Q: The target is the eRF1 domain-containing protein from Haladaptatus pallidirubidus.

Target sequence: MRTRLLGTYSVEYATVQGLHQLVEKADEQLLDAEQREGRKRLDEFYSRLRDGDLVAYSIEEVEQAIRFGAVDTVLIASTVPRNQRKDLETSVEQQGGDDYVIASDTERGSQFVNAFSGVGALLRFPVK

Starting binder: PSEEELARLFQAVAAEAKRMVREYLEYLRSGRKSNALGETASQMRRRIRRFLAEALELVERLQ

Predicted complex (target, then binder):
């Protein structure tokens, strides 16, 4: 069956509108998944804090862990300035780590912001 | 570009975007640390966002 032909104006308009809707839906799906994974990682972060093992917090400790290549996952609150967030994301990605944004408008996210200034990490190995 | 060529392009972009998102979501459920290409979840997510941004840029140039 041949592809149905549409009028030039109608096809171009519908295609542009359809692509914008596709992109919006895809971005929403990516954000929702990132937030779900971020919550799981935040739970692990708090678990490791209690045990005192393979965790770093505050920008200074996280940046030190990045310099040693020790960061498996960095958690960054959505309230952290965009330039700082991008710098952390880039540094961790370059050493094969993951990054997740933590929504700051949830109970656990606001606690993360208040207690750790919104920056924490799960480590592959301890940093002295 | 012809009307038909534009429709085929957008269909291809839509199909690839849906495939990439589905692959990413399935990867997250698997618990693996990297995919078959050696990508992490964050790298897959950025690759998808870059693909979508390039697709929008192309469409805006055609207007």
């Amino acid at each position: 069956m041949r592809t149905r032909l549409l009028g030039t104006y109608s096809v171009e308009y519908a295609t542009v509108q359809g692509l914008h809707q596709l992109v919006e839906k895809a971005d929403e799906q990516l954000l929702d998944a990132e937030q779900r994974e971020g919550r799981k990682r935040l739970d692990e972060f708090y678990s490791r804090l209690r045990d005192g093992d393979l965790v770093a917090y505050s920008i200074e400790e996280v940046e030190q862990a990045i310099r040693f290549g020790a960061v498996d996952t960095v958690l960054i609150a959505s309230t952290v300035p965009r330039n700082q967030r991008k710098d952390l994301e880039t540094s961790v990605e370059q050493q094969g780590g993951d990054d997740y944004v933590i929504a700051s408008d949830t109970e656990r996210g606001s606690q993360f912001v208040n207690a750790f200034s919104g920056v924490g990490a799960l480590l592959r190995f301890p940093v002295k | 570009p012809s009307e038909e060529e534009l429709a085929r392009l957008f269909q291809a972009v839509a199909a690839e975007a849906k495939r990439m998102v589905r692959e990413y979501l399935e990867y997250l459920r698997s618990g693996r640390k990297s995919n078959a290409l050696g990508e992490t979840a964050s790298q897959m997510r950025r690759r998808i966002r870059r693909f979508l941004a390039e697709a929008l840029e192309l469409v805006e140039r055609l207007q």

All structures and binding effects here are computed predictions, not measurements.

Should I prioritize Gln11→Leu with Arg22→Glu when choosing which binders to make?

A: No, predicted binding falls. Both positions lie in the binder's first helix, and neither holds a steady target contact before or after. Binder Lys18 stops touching target Leu22, but the contacts offer little explanation.

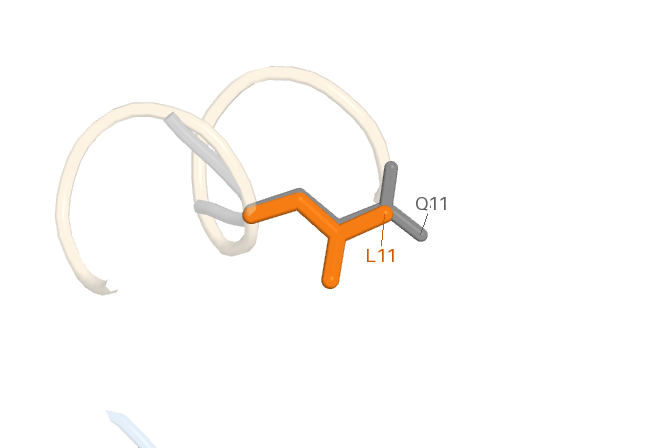
Gln11→Leu, with the old side chain gray and the new one orange; target residues, blue in these close-ups, are too distant to appear here. The close-ups each come from a single predicted structure, whose polar contacts are dashed; the text follows the consensus of the predictions, so the two can differ.

Q: How do Tyr24→Gln and Ile48→Tyr alter the interaction?

A: It is greatly diminished in the prediction. These residues, one on each binder helix, rest against target Leu30, as do their replacements. Putting more polar groups beside that leucine may spoil a hydrophobic fit, though either mutation could be responsible.

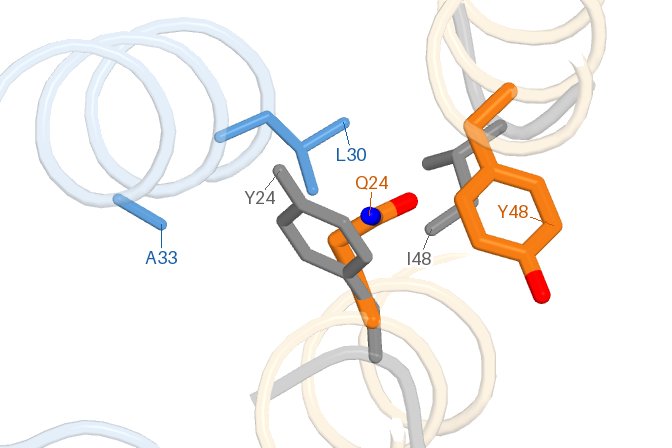
Tyr24→Gln and Ile48→Tyr with target Leu30 and Ala33.

Q: Does Val13→Ile compromise binding relative to the running best?

A: No, it is predicted to roughly match it. In the first helix, valine grazes target Leu19 and Leu22, and isoleucine grazes only Leu19. The extra carbon apparently finds nothing to fill.

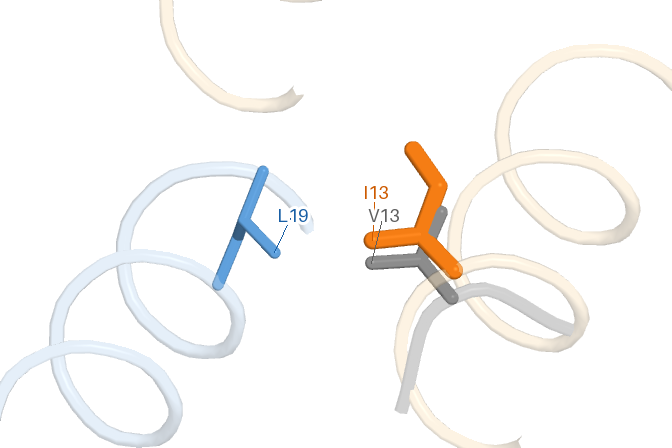
Val13→Ile with target Leu19.

Q: Would Ala14→Arg with Arg46→Ala be a gain or a loss?

A: A predicted loss. Arg14, in the first helix, makes fuller contact with target Leu22 than alanine does. In the second helix, however, Ala46 gives up arginine's salt bridges to target Glu89, Glu93 and Asp99. Leaving that acidic cluster without its partner is the likelier cause.

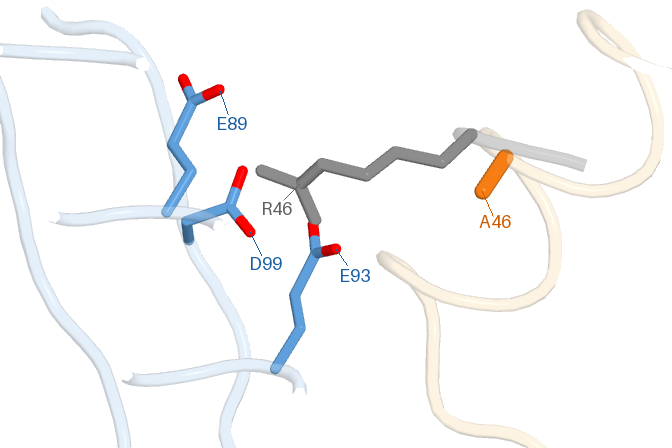
Arg46→Ala with target Glu89, Glu93 and Asp99.

Q: Should I prioritize Thr40→Glu?

A: No, computed binding falls sharply. In the loop between the binder's helices, Thr40 lies against target Gly96 and hydrogen-bonds to Asp98. Glutamate loses both interactions and only brushes Asp98, whose negative charge probably repels it.

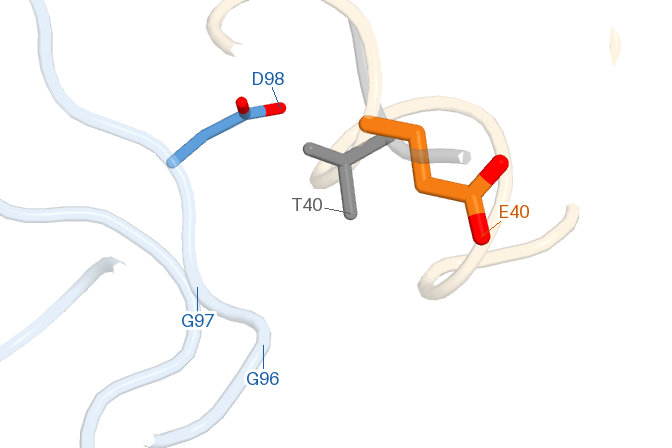
Thr40→Glu with target Gly96, Gly97 and Asp98.

Q: What do Glu3→Gln and Lys18→Arg do to the interaction?

A: They leave it essentially unaltered in the prediction. Near the start of the first helix, position 3 trades contact with target Val11 for Thr8. Farther along, Arg18 lies against target Leu22 as lysine does, preserving a long, positive side chain.

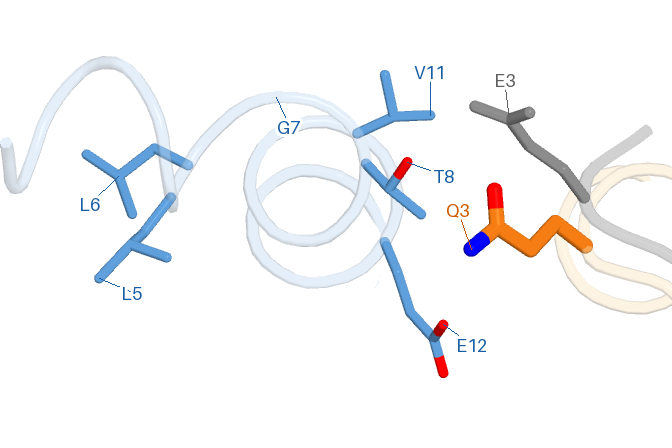
Glu3→Gln with the target stretch that includes Thr8 and Val11.

Q: Does Lys33→Ile with Ala55→Gly compromise binding?

A: No, predicted binding is about level. In the binder's loop, Ile33 loses lysine's salt bridge to target Asp72 but also escapes the like charge of target Arg41, so the effects may cancel. Position 55, in the second helix, only skims target Leu19 either way.

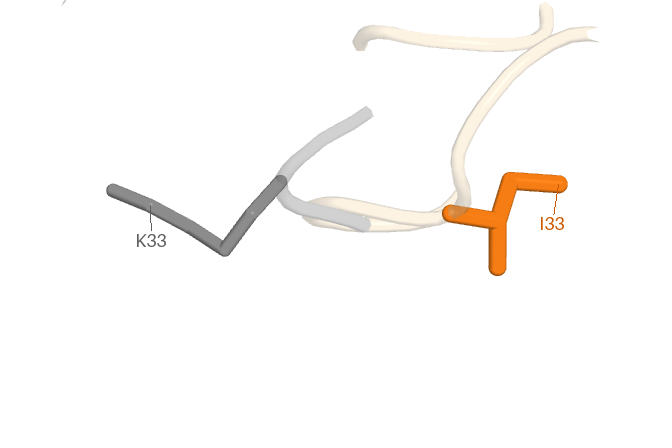
Lys33→Ile, with the old binder laid onto the new pose and no target residue near enough to draw.

Q: Would Glu3→Asp be a gain or a loss?

A: Neither, by the prediction. The shorter side chain keeps its charge but loses its hold on target Val11, suggesting that this contact contributes little.

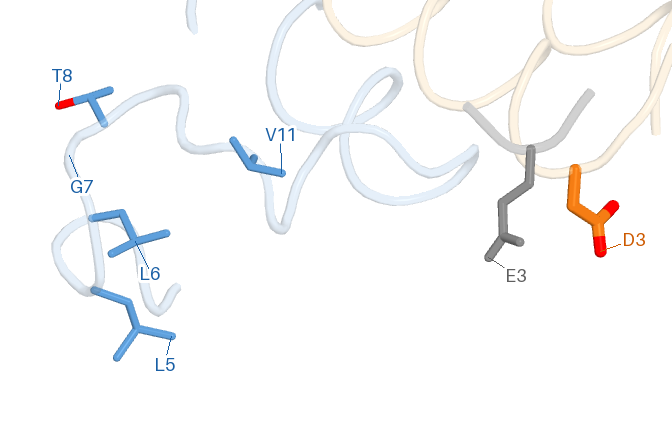
Glu3→Asp with the target stretch that includes Thr8 and Val11.

Q: Is Arg8→Gln with Val21→Ala worth prioritizing?

A: No, predicted binding drops steeply. Both lie in the first helix, where position 8 has no steady target contact either way. Val21 rests on target Gln29, which alanine cannot reach. That lost packing is the more plausible cause, and a new salt bridge from binder Arg49 to target Asp27 does not compensate.

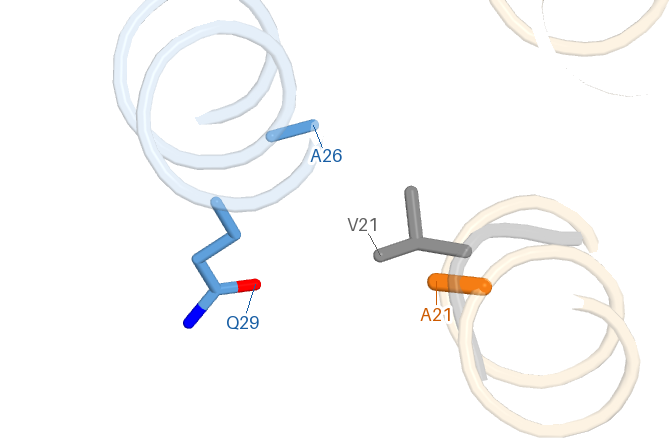
Val21→Ala with target Ala26 and Gln29.

Q: How does Glu3→Phe alter the interaction?

A: The modelled interaction is diminished. Phenylalanine loses target Val11 and finds no steady partner, while binder Ser42 stops packing against target Asp98. Since aspartate loses Val11 harmlessly, the trouble may be a bulky hydrophobic ring where polar residues are tolerated.

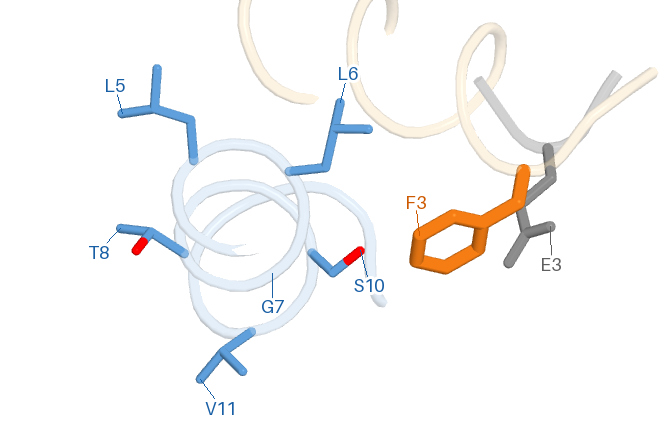
Glu3→Phe with target residues including Thr8, Ser10 and Val11.

Q: Does Phe10→Thr with Arg22→Glu compromise binding?

A: No, it is a predicted improvement, and this variant becomes the running best. In the first helix, Thr10 keeps phenylalanine's contacts with target Thr15 and Leu19 and adds Ala14, so a smaller residue may sit more comfortably here. Binder Glu22 still has no steady contact. Threonine is the likelier contributor, but neither mutation is tested alone.

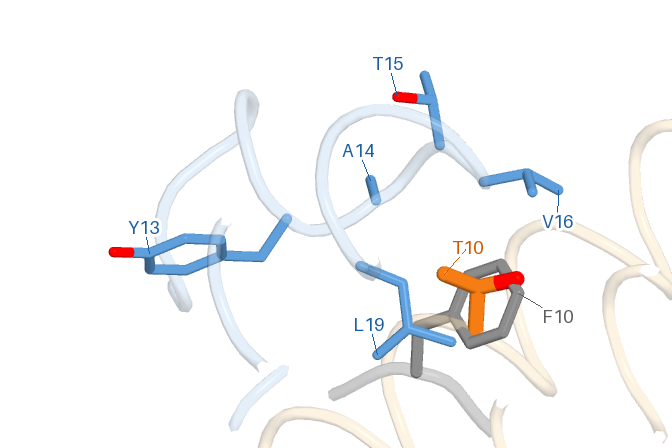
Phe10→Thr with target Tyr13, Ala14, Thr15, Val16 and Leu19.

Q: Would Leu6→Phe with Leu28→Asp be a gain or a loss?

A: A large predicted loss. Early in the first helix, Phe6 presses on target Val16, which leucine only grazes. At the helix's other end, Asp28 gains a salt bridge to target Arg36 but puts a negative charge against Glu37, where leucine packs without repulsion. Binder Arg45 also loses its salt bridge to target Asp99. Charge mismatch may contribute, though the ring could too.

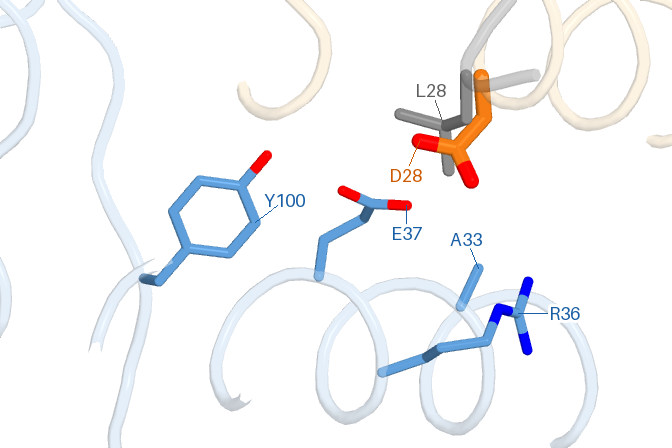
Leu28→Asp with target Ala33, Arg36, Glu37 and Tyr100.

Q: Should I prioritize Thr40→Arg?

A: Yes, predicted binding rises, making this the running best. Threonine offers a hydrogen bond to target Asp98, whereas arginine forms salt bridges with Asp72 and Asp98 and hydrogen-bonds to the backbone of Asp72 and Gly96. Its long, positive side chain seems to suit this acidic patch, despite nearby target Arg124 and the loss of some backbone hydrogen bonds involving binder Ala41 and Ser42.

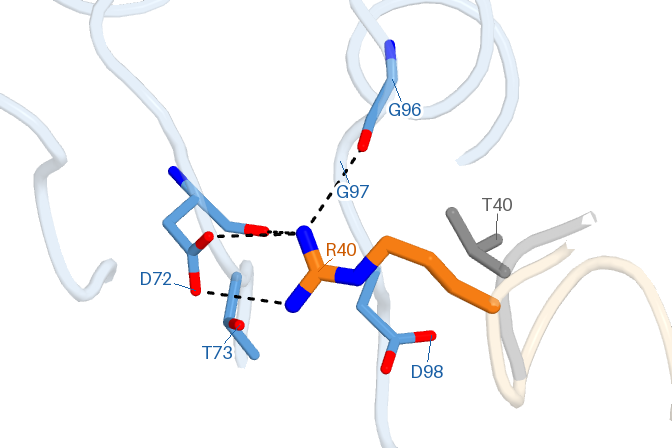
Thr40→Arg with target Asp72, Thr73, Gly96, Gly97 and Asp98.

Q: How do Tyr24→Phe and Arg40→Tyr alter the interaction?

A: It is strongly diminished in the model. Phe24 retains tyrosine's contact with target Leu30. Tyr40 keeps a hydrogen bond to the target's Gly96 backbone, but being neutral it cannot form the salt bridges to Asp72 and Asp98. That probably accounts for much of the decline.

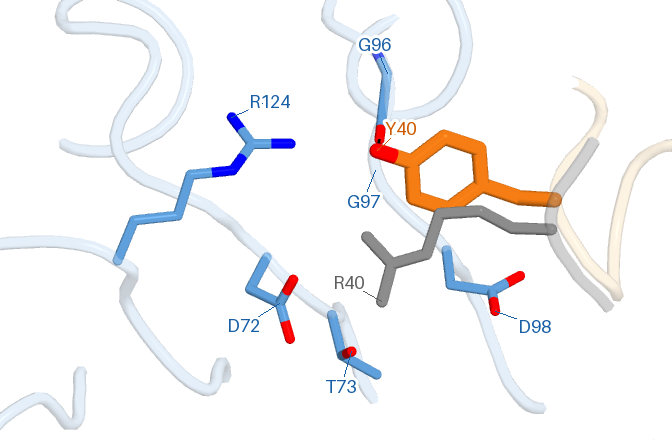
Arg40→Tyr with target residues including Asp72, Gly96, Asp98 and Arg124.

Q: Does Gln11→Leu alone compromise the running best?

A: No, the prediction is about the same. Leucine now touches target Ala14, where glutamine has no steady contact, but this small hydrophobic addition apparently matters little.

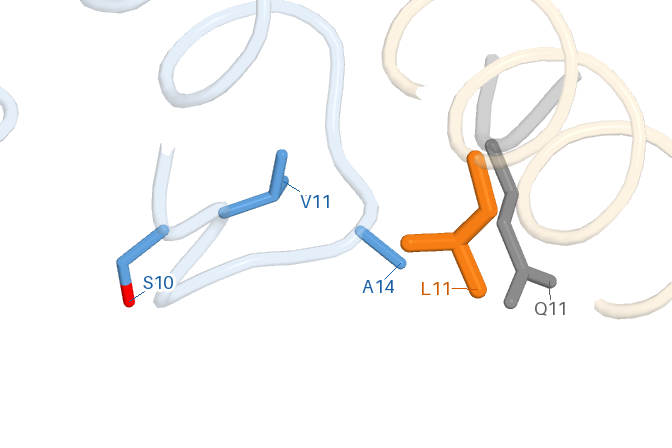
Gln11→Leu with target Ser10, Val11 and Ala14.

Q: Would Arg40→His with Val59→Ile be a gain or a loss?

A: A large computed loss. Histidine, shorter and usually neutral, keeps the hydrogen bond to target Gly96 but forms no salt bridge to Asp72 or Asp98. Late in the second helix, Ile59 retains target Leu19 but loses Val16. Both may hurt, although the change at position 40 echoes what happens with tyrosine.

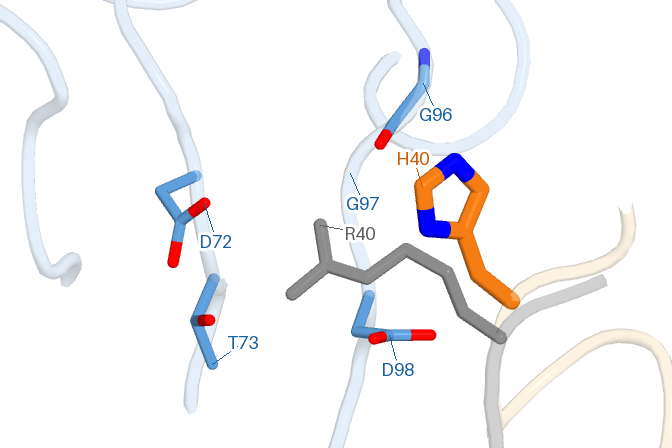
Arg40→His with target Asp72, Thr73, Gly96, Gly97 and Asp98.

Q: Should I prioritize Leu28→His with Gln43→Ala?

A: No, binding is expected to fall. His28 still lies against target Glu37, while Ala43, early in the second helix, keeps only a trace of glutamine's contact with target Glu93. Either that lost packing or the replacement of a hydrophobic leucine could be responsible.

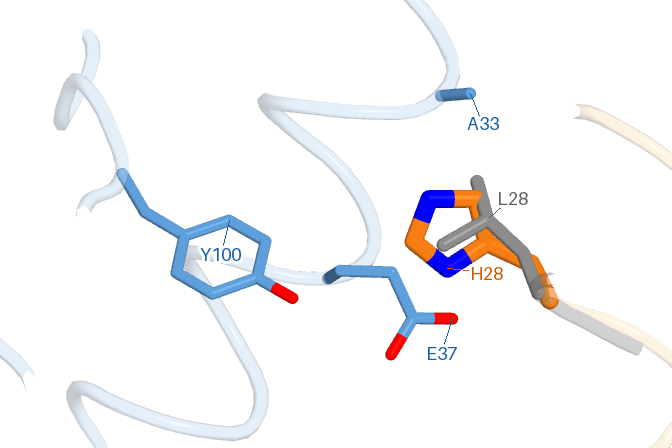
Leu28→His with target Ala33, Glu37 and Tyr100.

Q: How do Ala41→Pro and Leu52→Met alter the interaction?

A: The predicted interaction is enhanced, and this variant becomes the running best. Position 41 opens the second helix, a place where proline often fits well, and its contact shifts from target Tyr100 to Asp98. Midway along, flexible Met52 keeps target Val23 and also reaches Ala26. Binder Val21 gains contact with target Leu30, binder Leu56 gains Val23, and binder Arg49 switches its salt bridge from Glu34 to Asp27. Arg40 loses its hydrogen bond to the target's Asp72 backbone. Closer helix packing may explain the gain, but the two mutations cannot be separated.

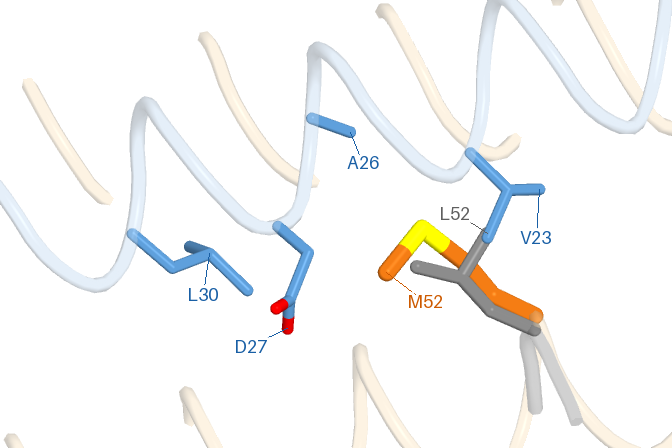
Leu52→Met with target Val23, Ala26, Asp27 and Leu30.

Q: Does Arg40→Lys with Leu56→Trp compromise binding?

A: Yes, severely in the prediction. Lysine keeps the salt bridge to target Asp72 but loses the one to Asp98, and binder Lys33 loses its own to Asp72. In the second helix, Trp56 retains target Leu19 and His20 but trades Val23 for Val16. Lysine may lack arginine's ability to span both aspartates, or tryptophan may be too bulky.

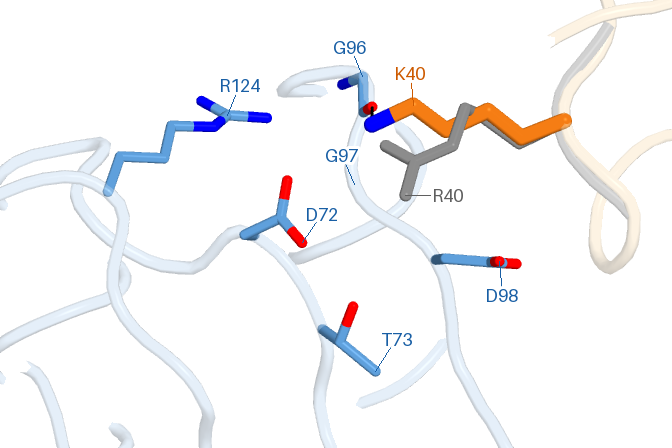
Arg40→Lys with target residues including Asp72, Gly96, Asp98 and Arg124.

Q: Which design is best overall?

A: The one carrying Phe10→Thr, Arg22→Glu, Thr40→Arg, Ala41→Pro and Leu52→Met. It is predicted to bind far better than the start, with a confidently modelled interface.

Final binder: PSEEELARLTQAVAAEAKRMVEEYLEYLRSGRKSNALGERPSQMRRRIRRFMAEALELVERLQ

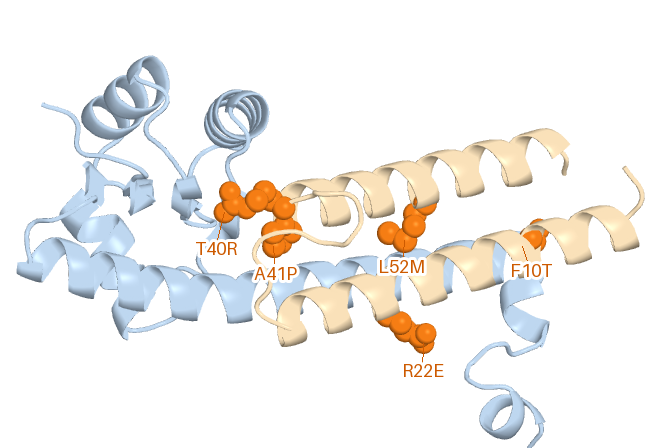
The final complex, with the target pale blue, the binder pale orange and the side chains that differ from the start as orange spheres.

Q: What does this target want from a binder?

A: The predictions favor positive and hydrogen-bonding side chains against its acidic patch. The clearest case is binder Arg40, spanning target Asp72 and Asp98. Beside it, binder Ser42 hydrogen-bonds to Asp98, and binder Arg45 and Arg46 engage target Glu34, Glu89, Glu93 and Asp99.

They also favor well-fitted, largely hydrophobic packing along the target surface from Val16 to Leu30, supplied by binder Val21, Tyr24, Ile48, Met52, Leu56 and Val59. The best design adds a small threonine at position 10 and a helix-opening proline at 41, and keeps Leu28 against target Glu37. Most of this evidence comes from paired mutations, so individual preferences are tentative.

On these predictions, avoid glutamate at binder position 40 and phenylalanine at 3. Be wary of any other replacement for Arg40, of trimming Val21 or Arg46, of polar residues at 28 or facing target Leu30, and of tryptophan at 56. Polar swaps at position 3 and modest changes at 11, 13 and 18 make little predicted difference.